The starting design is a nanobody of 117 residues, and its target is the large ribosomal subunit protein uL23 from Planctomycetota, or possibly one domain of it.

Target sequence: MDYYQVIKRPLHSEKSVSDRDEANSYHFEVNKKVNKIQIKETIEKLFDVKVLDVRTMNRSGKKRKYRNKVFKTSGWKKAVVTLKEGDRIDLGY

Starting nanobody: QVQLVESGGGLVQSGDSLRLSCTASGRSIRSYDLGWYRQAPGKRRELVADIDIGDNTKYADSVKGRFTISRDNTKDTVYLQMNSLKPEDTAVYYCNADRKFTYEDYWGKGTQVTVSS

The two are predicted to dock like this:
């Protein structure tokens, strides 16, 4: 799988910002089909950092309404990636 | 902070070859997508070739089969081998380095390539 298909996007929330400052941990949406090893290797390659830990979580889809129909969006996979002390990723916020 | 310095430009005859080099300082290039762009007078800057962190390459149609991009992460250098040069290749060639998901986008000052008929 191409490096750019493993990590879909960084997540930007109050929790993600707090984790960065308090635990040097970064939150991403990742491809559902990838494992922790692939995520670690990809983050290290993309950002030239050392990854100490990867945690993944499967998230359920959300109920949405569109034109009087109720449907559920696809679920997604979240990763929380902890970096070596001194390593950082500047995500632009 | 990454600084990019291009070299290898010059005046050549149609059909000649040139090799451009772009050396980075300040940070290793191994986590950057690298590219060569060119701009002729009065025209927009256009992509010539790029190479990603996994060594996948892409070329403009006008240069396919004639130009080859490569990278040497140990020398922090990206190369553009330009064969079978044409007058239409005359431009200032710029080196670019960018990194996905950050706002990092670095450009060199450019090197002139002039191809006479």
């Amino acid at each position: 799988m191409d490096y750019y298909q493993v990590i879909k996007r960084p997540l930007h929330s109050e929790k993600s910002v707090s984790d960065r400052d308090e635990a040097n941990s970064y939150h991403f949406e990742v491809n559902k089909k990838v494992n922790k090893i692939q995520i670690k290797e990809t983050i290290e390659k993309l950002f030239d950092v050392k990854v100490l830990d990867v945690r993944t979580m499967n998230r359920s889809g959300k109920k949405r309404k569109y034109r009087n129909k109720v449907f559920k969006t696809s679920g997604w996979k979240k990763a929380v990636v902890t970096l070596k002390e001194g390593d950082r990723i500047d995500l632009g916020y | 902070q990454v600084q990019l310095v291009e070299s290898g430009g010059g005046l050549v005859q149609s059909g000649d070859s040139l090799r451009l080099s772009c050396t980075a300082s300040g940070r290793s290039i191994r986590s950057y997508d690298l590219g060569w762009y060119r701009q002729a007078p009065g025209k927009r800057r256009e992509l010539v070739a790029d190479i990603d962190i996994g060594d996948n390459t892409k070329y403009a149609d006008s240069v396919k089969g004639r130009f080859t991009i490569s990278r040497d992460n140990t020398k922090d250098t990206v190369y553009l081998q330009m064969n079978s040069l044409k007058p239409e290749d005359t431009a200032v060639y710029y080196c670019n380095a960018d990194r996905k998901f950050t706002y990092e986008d670095y450009w060199g000052k450019g090197t002139q390539v002039t191809v006479s008929s």

Numbering runs sequentially along each chain, without an antibody scheme. All structures and binding effects here are computed, so however reasonable they look, they remain unmeasured predictions.

The nanobody uses all three CDR loops. In CDR1, Arg30 forms a salt bridge with the target's Asp48, Ser31 lies against Phe47 and Asp48, and Asp33 hydrogen-bonds to Tyr4. In CDR2, Ile53 rests on the target's helical residues Tyr3, Tyr4, Lys45 and Leu46, while Asp52 touches Tyr4 and sits near the like charge of Asp2. In CDR3, Arg99 and Lys100 hydrogen-bond to the target's backbone at Phe47 and Tyr4, respectively. Phe101 spans the target's Ile7, Lys8, Arg9, Pro10 and Phe47, Thr102 also meets Phe47, and Tyr103 reaches Leu91 and Gly92.

What happens when R30K and I53V shorten two contacting side chains? The mutant scores above the starting design and becomes the incumbent. Lys30 keeps the salt bridge to the target's Asp48, and Val53 retains Tyr3, Lys45 and Leu46 while giving up Tyr4. In CDR3, Arg99 loses its hydrogen bond, but Phe101 and Tyr103 gain bonds to the backbone of the target's Gly92. The nanobody may have settled slightly differently, though neither edit can be credited alone.

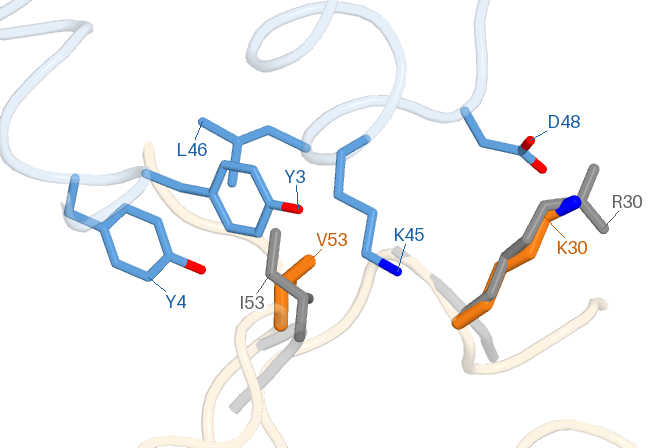
R30K and I53V near the target's Tyr3, Tyr4, Lys45, Leu46 and Asp48, with old side chains gray, new ones orange and target residues blue. Dashes in these pictures mark polar contacts in a single prediction; the discussion ignores those that don't recur across predictions.

How does the pair S31T and G54L fare? It is predicted to weaken binding, and the incumbent stays. Ser31 had touched the target's Asp48 and Gly54 had only grazed Tyr3, but the mutant cannot be placed reliably, so there are no new contacts to read. Both edits add bulk, and replacing glycine also restricts the backbone.

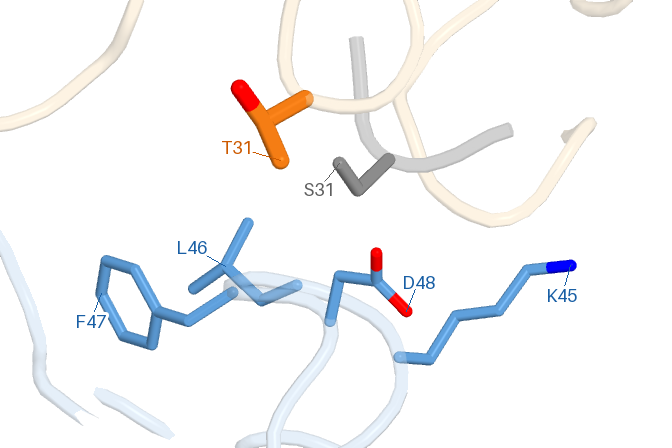
S31T beside the target's Lys45, Leu46, Phe47 and Asp48.

What does reversing a CDR3 charge with K100E do? This mutant scores far below the incumbent. Lys100 lies against the target's Tyr4, whereas with glutamate no dependable binding arrangement emerges. Lysine's long hydrocarbon stem and positive tip both suit an aromatic ring, and the shorter, negative glutamate plausibly suits it less well.

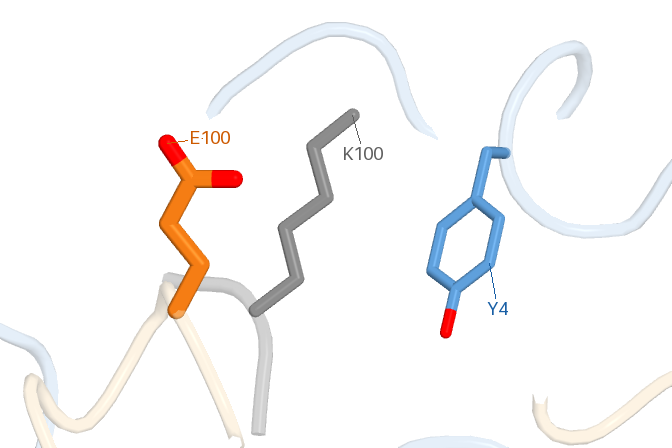
K100E laid onto the earlier design's pose, next to the target's Tyr4.

What about an aromatic ring in CDR3, through T102Y? The edit is predicted to impair binding severely. Thr102 contacts the target's Phe47 and Asp90, and with tyrosine the position of the nanobody becomes uncertain. A ring could in principle pair with Phe47, but this mutant offers no trustworthy contacts to explain its result.

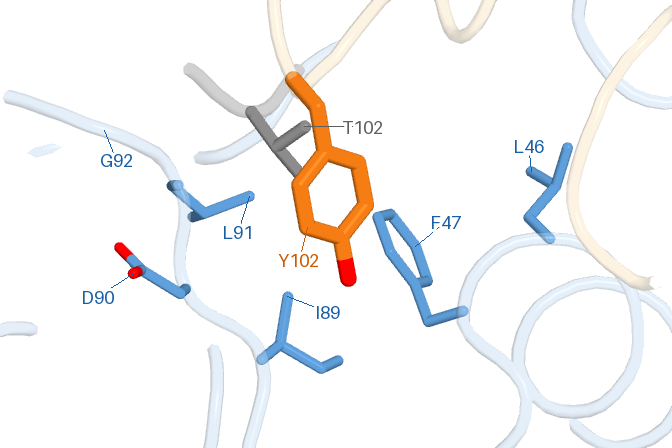
T102Y among the target's Leu46, Phe47, Ile89, Asp90, Leu91 and Gly92.

What follows when D33Y and R99N remove two charges together? The mutant scores about level with the incumbent and is not adopted. Where Asp33 bonded to the target's Tyr4, Tyr33 lies against Asp2 and Tyr4 and hydrogen-bonds to Asp2 and the backbone of Tyr3 and Tyr4. Asn99 trades arginine's contact with Phe47 for a bond to the Leu46 backbone. Among other shifts, Phe101 loses the target's Arg9 and Pro10, so gains and losses may cancel.

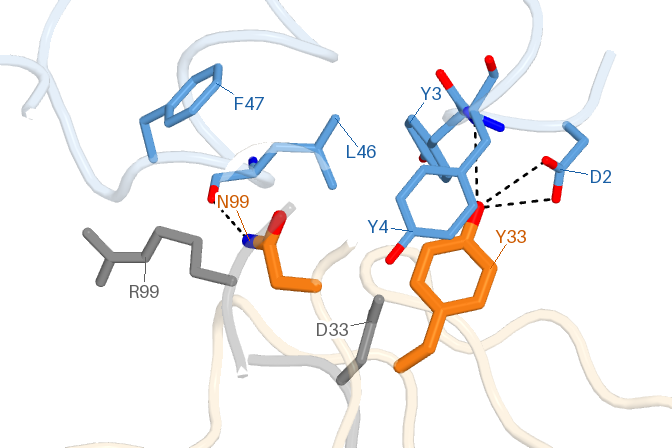
D33Y and R99N with the target's Asp2, Tyr3, Tyr4, Leu46 and Phe47.

And S31T on its own? It is predicted to weaken binding. Threonine's extra methyl group extends the contact from the target's Asp48 to Leu46 and Phe47. However, Arg99 leaves Phe47, and Phe101 and Tyr103 lose their bonds to the target's Gly92, so a local gain seems to be paid for in CDR3. This mutant does keep a definite pose, which suggests that G54L contributed to the earlier uncertainty.

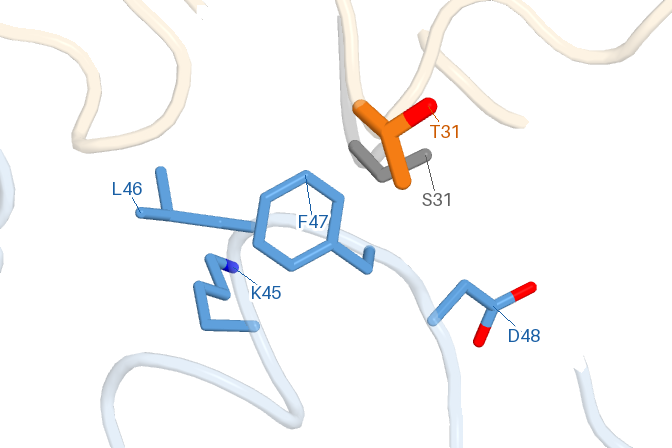
S31T against the target's Lys45, Leu46, Phe47 and Asp48.

Where do G54R and K100S lead? Together they score far below the incumbent, with no reliable placement on the target. Gly54, which only brushed the target's Tyr3, acquires a long charged side chain, while position 100 loses the stem that rested on Tyr4. Either could be responsible, and both positions have featured in lower-scoring mutants already.

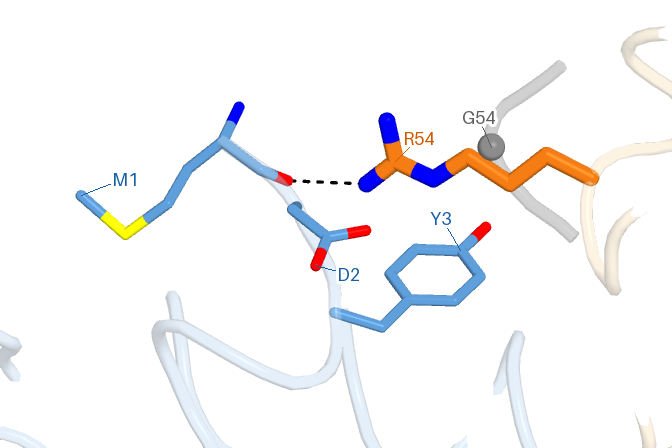
G54R near the target's Met1, Asp2 and Tyr3.

What comes of D98K, a charge reversal at the start of CDR3? It is predicted to strengthen binding, and the mutant becomes the incumbent. Neither Asp98 nor Lys98 has any lasting contact with the target, so contacts do not explain the gain. An effect on the shape of the loop or on overall charge is possible, but that is conjecture.

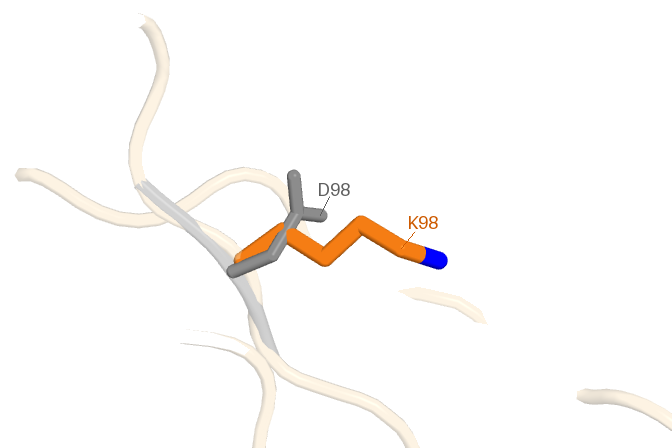
D98K, with no target residue close enough to be drawn.

What is the effect of removing a methyl group with T102S? The mutant scores far below the incumbent. Thr102 rests against the target's Phe47 and Asp90, whereas Ser102 makes only a hydrogen bond to the Asp90 backbone. In CDR2, Val53 also loses the target's Tyr3, and Asn56 loses a bond to Asp2. The likely lesson is that a polar bond cannot replace nonpolar contact with Phe47 here.

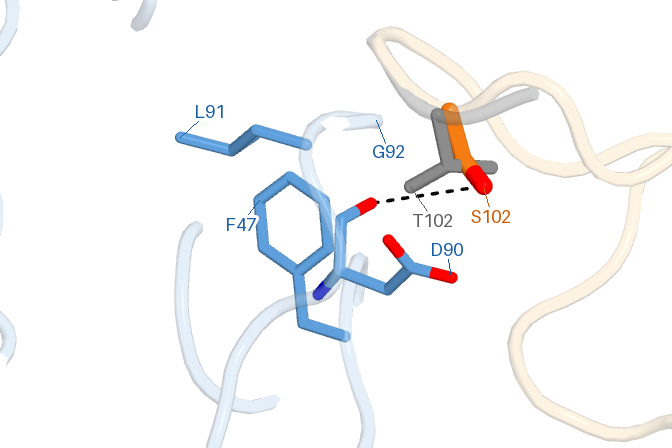
T102S beside the target's Phe47, Asp90, Leu91 and Gly92.

How does CDR2 respond to V53P? This edit is predicted to impair binding greatly. Val53 sits against the target's Tyr3, Lys45 and Leu46, but Pro53 merely skims Tyr4, Lys45 and Leu46, and the bond from Asn56 to the target's Asp2 disappears. Proline curls back onto its own backbone and constrains the loop, so it probably cannot reach the helices as valine does.

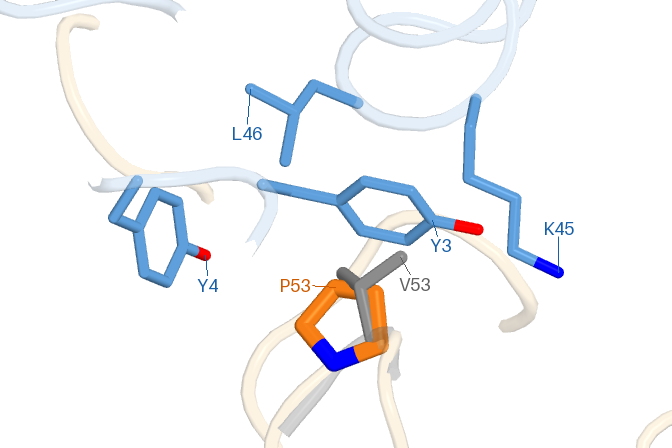
V53P facing the target's Tyr3, Tyr4, Lys45 and Leu46.

What if S31W puts the largest side chain into CDR1? The mutant falls far below the incumbent in score. Ser31 touches the target's Phe47 at this stage, while the tryptophan version finds no convincing seat. The position lies close to the target's surface, and an indole ring may simply be too big.

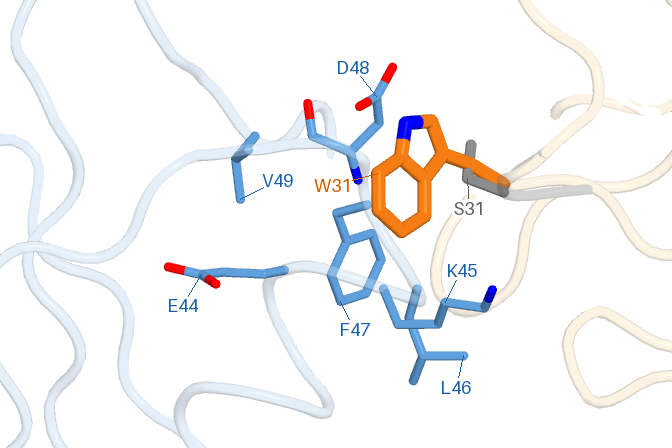
S31W laid onto the earlier design's pose, by the target's Glu44, Lys45, Leu46, Phe47, Asp48 and Val49.

What does T102Y do now that Lys98 is present? It is predicted to improve binding, and this mutant is the new incumbent. Tyr102 keeps the target's Phe47 and exchanges Asp90 for Leu91, a natural partner for a ring. Lys100 gains a backbone hydrogen bond to the target's Tyr4, which Phe101 now touches too. In CDR2, Asp52 shifts from the target's Tyr4 to Tyr3, Val53 loses Leu46, and Asn56 loses its bond to Asp2. Only D98K separates this mutant from the earlier T102Y, so position 98 may influence how CDR3 accommodates the ring.

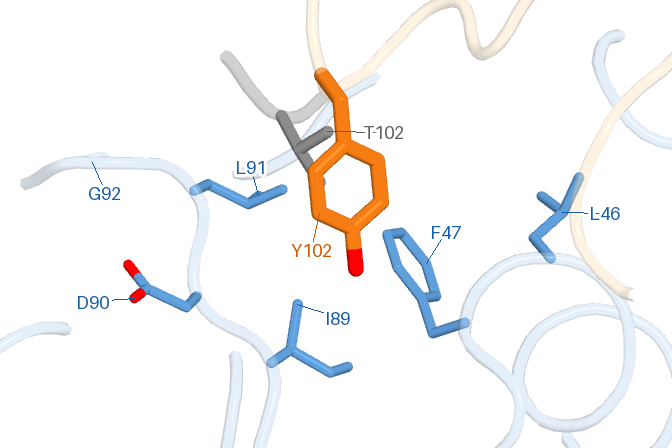
T102Y with the target's Leu46, Phe47, Ile89, Asp90, Leu91 and Gly92.

What difference does one hydroxyl make in F101Y? The edit is predicted to weaken binding sharply. Phe101 nestles among the target's Tyr4, Ile7, Lys8, Arg9, Pro10, Leu46 and Phe47. Tyr101 hydrogen-bonds to the backbone of Ile7 and Lys8 but loses snug contact with Lys8, Arg9 and Leu46. Lys100 also loses its bond to the target's Tyr4, and Tyr102 slips from Leu91 to Asp90. Satisfying the hydroxyl appears to pull the ring out of a close fit.

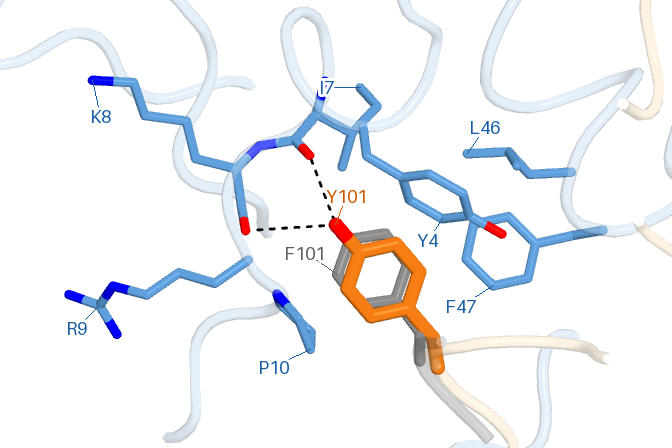
F101Y among the target's Tyr4, Ile7, Lys8, Arg9, Pro10, Leu46 and Phe47.

How about K100W, next door? It scores far below the incumbent. Lys100 both rests on the target's Tyr4 and bonds to it through the backbone, while the tryptophan mutant has no well-defined pose. Every mutant lacking this lysine has fared similarly, which suggests a need for its slender shape, its positive charge, or both.

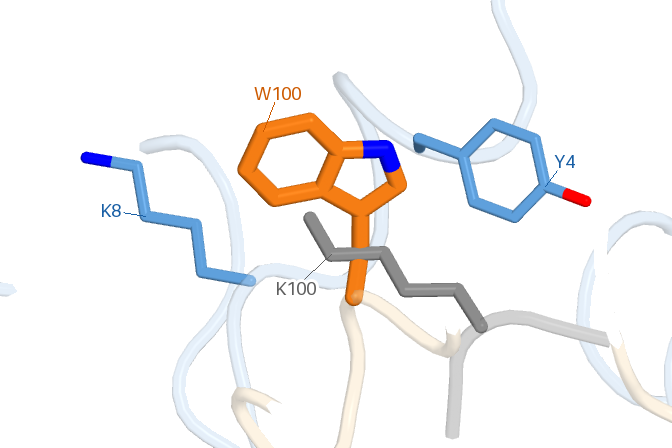
K100W near the target's Tyr4 and Lys8.

What does S31T do alongside Lys98 and Tyr102? Here it is predicted to strengthen binding, and it is carried forward. Ser31 only brushes the target's Lys45, Leu46 and Asp48, whereas Thr31 sits firmly against Leu46, Phe47 and Asp48, although Asp33 loses its bond to the target's Tyr4. Threonine makes the same contacts as when it scored lower, but this time CDR3 gives up nothing, which may account for the reversal.

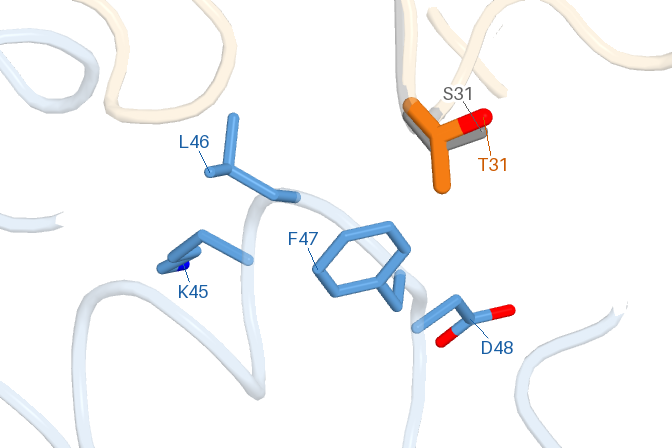
S31T next to the target's Lys45, Leu46, Phe47 and Asp48.

What results from combining T31I and Y102H? The pair is predicted to impair binding heavily, and the mutant cannot be positioned with confidence. Thr31 and Tyr102 both contact the target's Phe47. Isoleucine is larger than threonine and lacks its hydroxyl, while histidine offers Phe47 and Leu91 a smaller, more polar ring. Their effects cannot be separated.

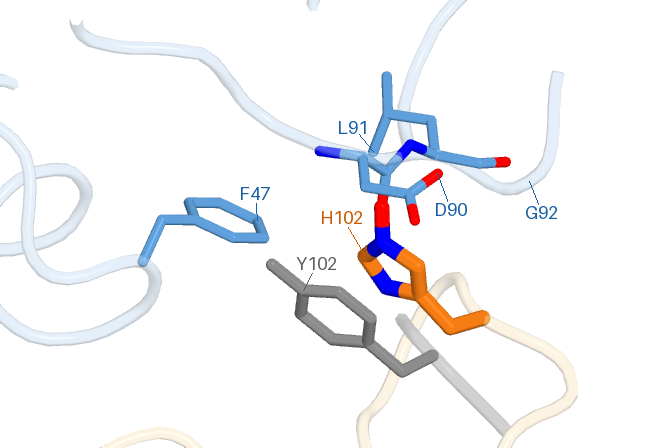
Y102H beside the target's Phe47, Asp90, Leu91 and Gly92.

And what does a larger ring do in F101W? The mutant scores far below the incumbent. Trp101 keeps most of phenylalanine's neighbors but loses the target's Lys8. Asp33 regains the target's Tyr4 and Val53 regains Leu46, yet Asp52 leaves Tyr3 and, as with F101Y, Lys100 loses its backbone bond to Tyr4. The contacts explain so large a drop only in part, but extra bulk at position 101 seems to displace the loop.

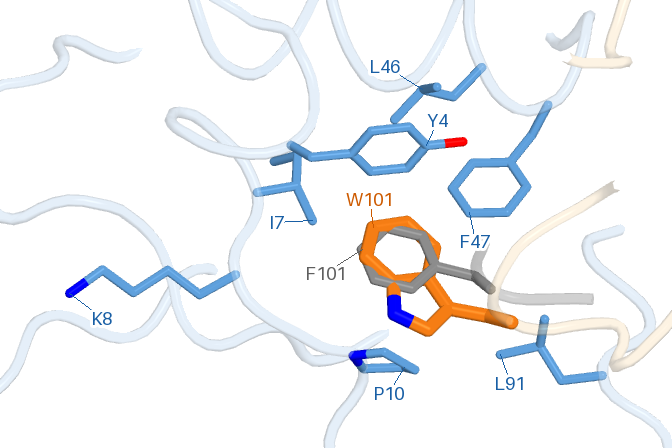
F101W among the target's Tyr4, Ile7, Lys8, Pro10, Leu46, Phe47 and Leu91.

The best design overall therefore carries R30K, S31T, I53V, D98K and T102Y. It scores far above the starting design, and its interface is predicted with confidence.

Final nanobody: QVQLVESGGGLVQSGDSLRLSCTASGRSIKTYDLGWYRQAPGKRRELVADIDVGDNTKYADSVKGRFTISRDNTKDTVYLQMNSLKPEDTAVYYCNAKRKFYYEDYWGKGTQVTVSS

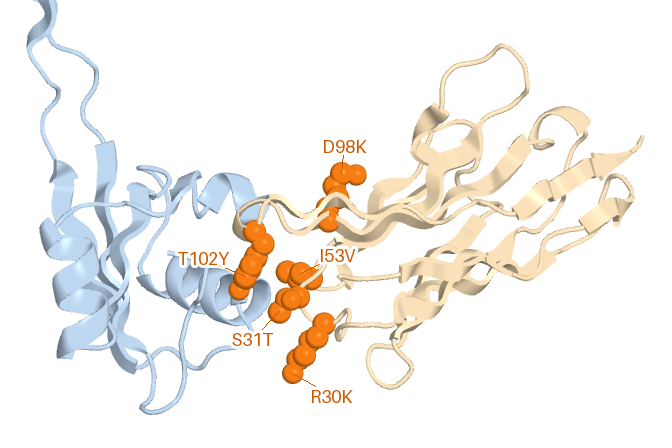
The whole final complex, with the target pale blue, the binder pale orange and side chains that differ from the start as orange spheres.

So what does this target want from a binder? The predictions favor an interface centered on CDR3. Phenylalanine at 101 fits the largely nonpolar patch between the target's Tyr4, Ile7, Pro10, Leu46 and Phe47, and lysine at 100 lies along Tyr4. Position 102 needs nonpolar surface against Phe47, best supplied by a tyrosine that also reaches Leu91, provided lysine occupies position 98. Around this core, they favor a positive residue at 30 for the target's Asp48, a compact hydrophobic residue such as valine at 53 for Tyr3 and Lys45, and threonine at 31 once Lys98 and Tyr102 are in place.

They disfavor replacing Lys100, enlarging Phe101, serine at 102, proline at 53 and tryptophan at 31. Large residues at 54 are also suspect, though they appear only in paired edits. Throughout, new hydrogen bonds are a poor trade for close nonpolar fit, and an edit that scores lower in one background can score higher in another.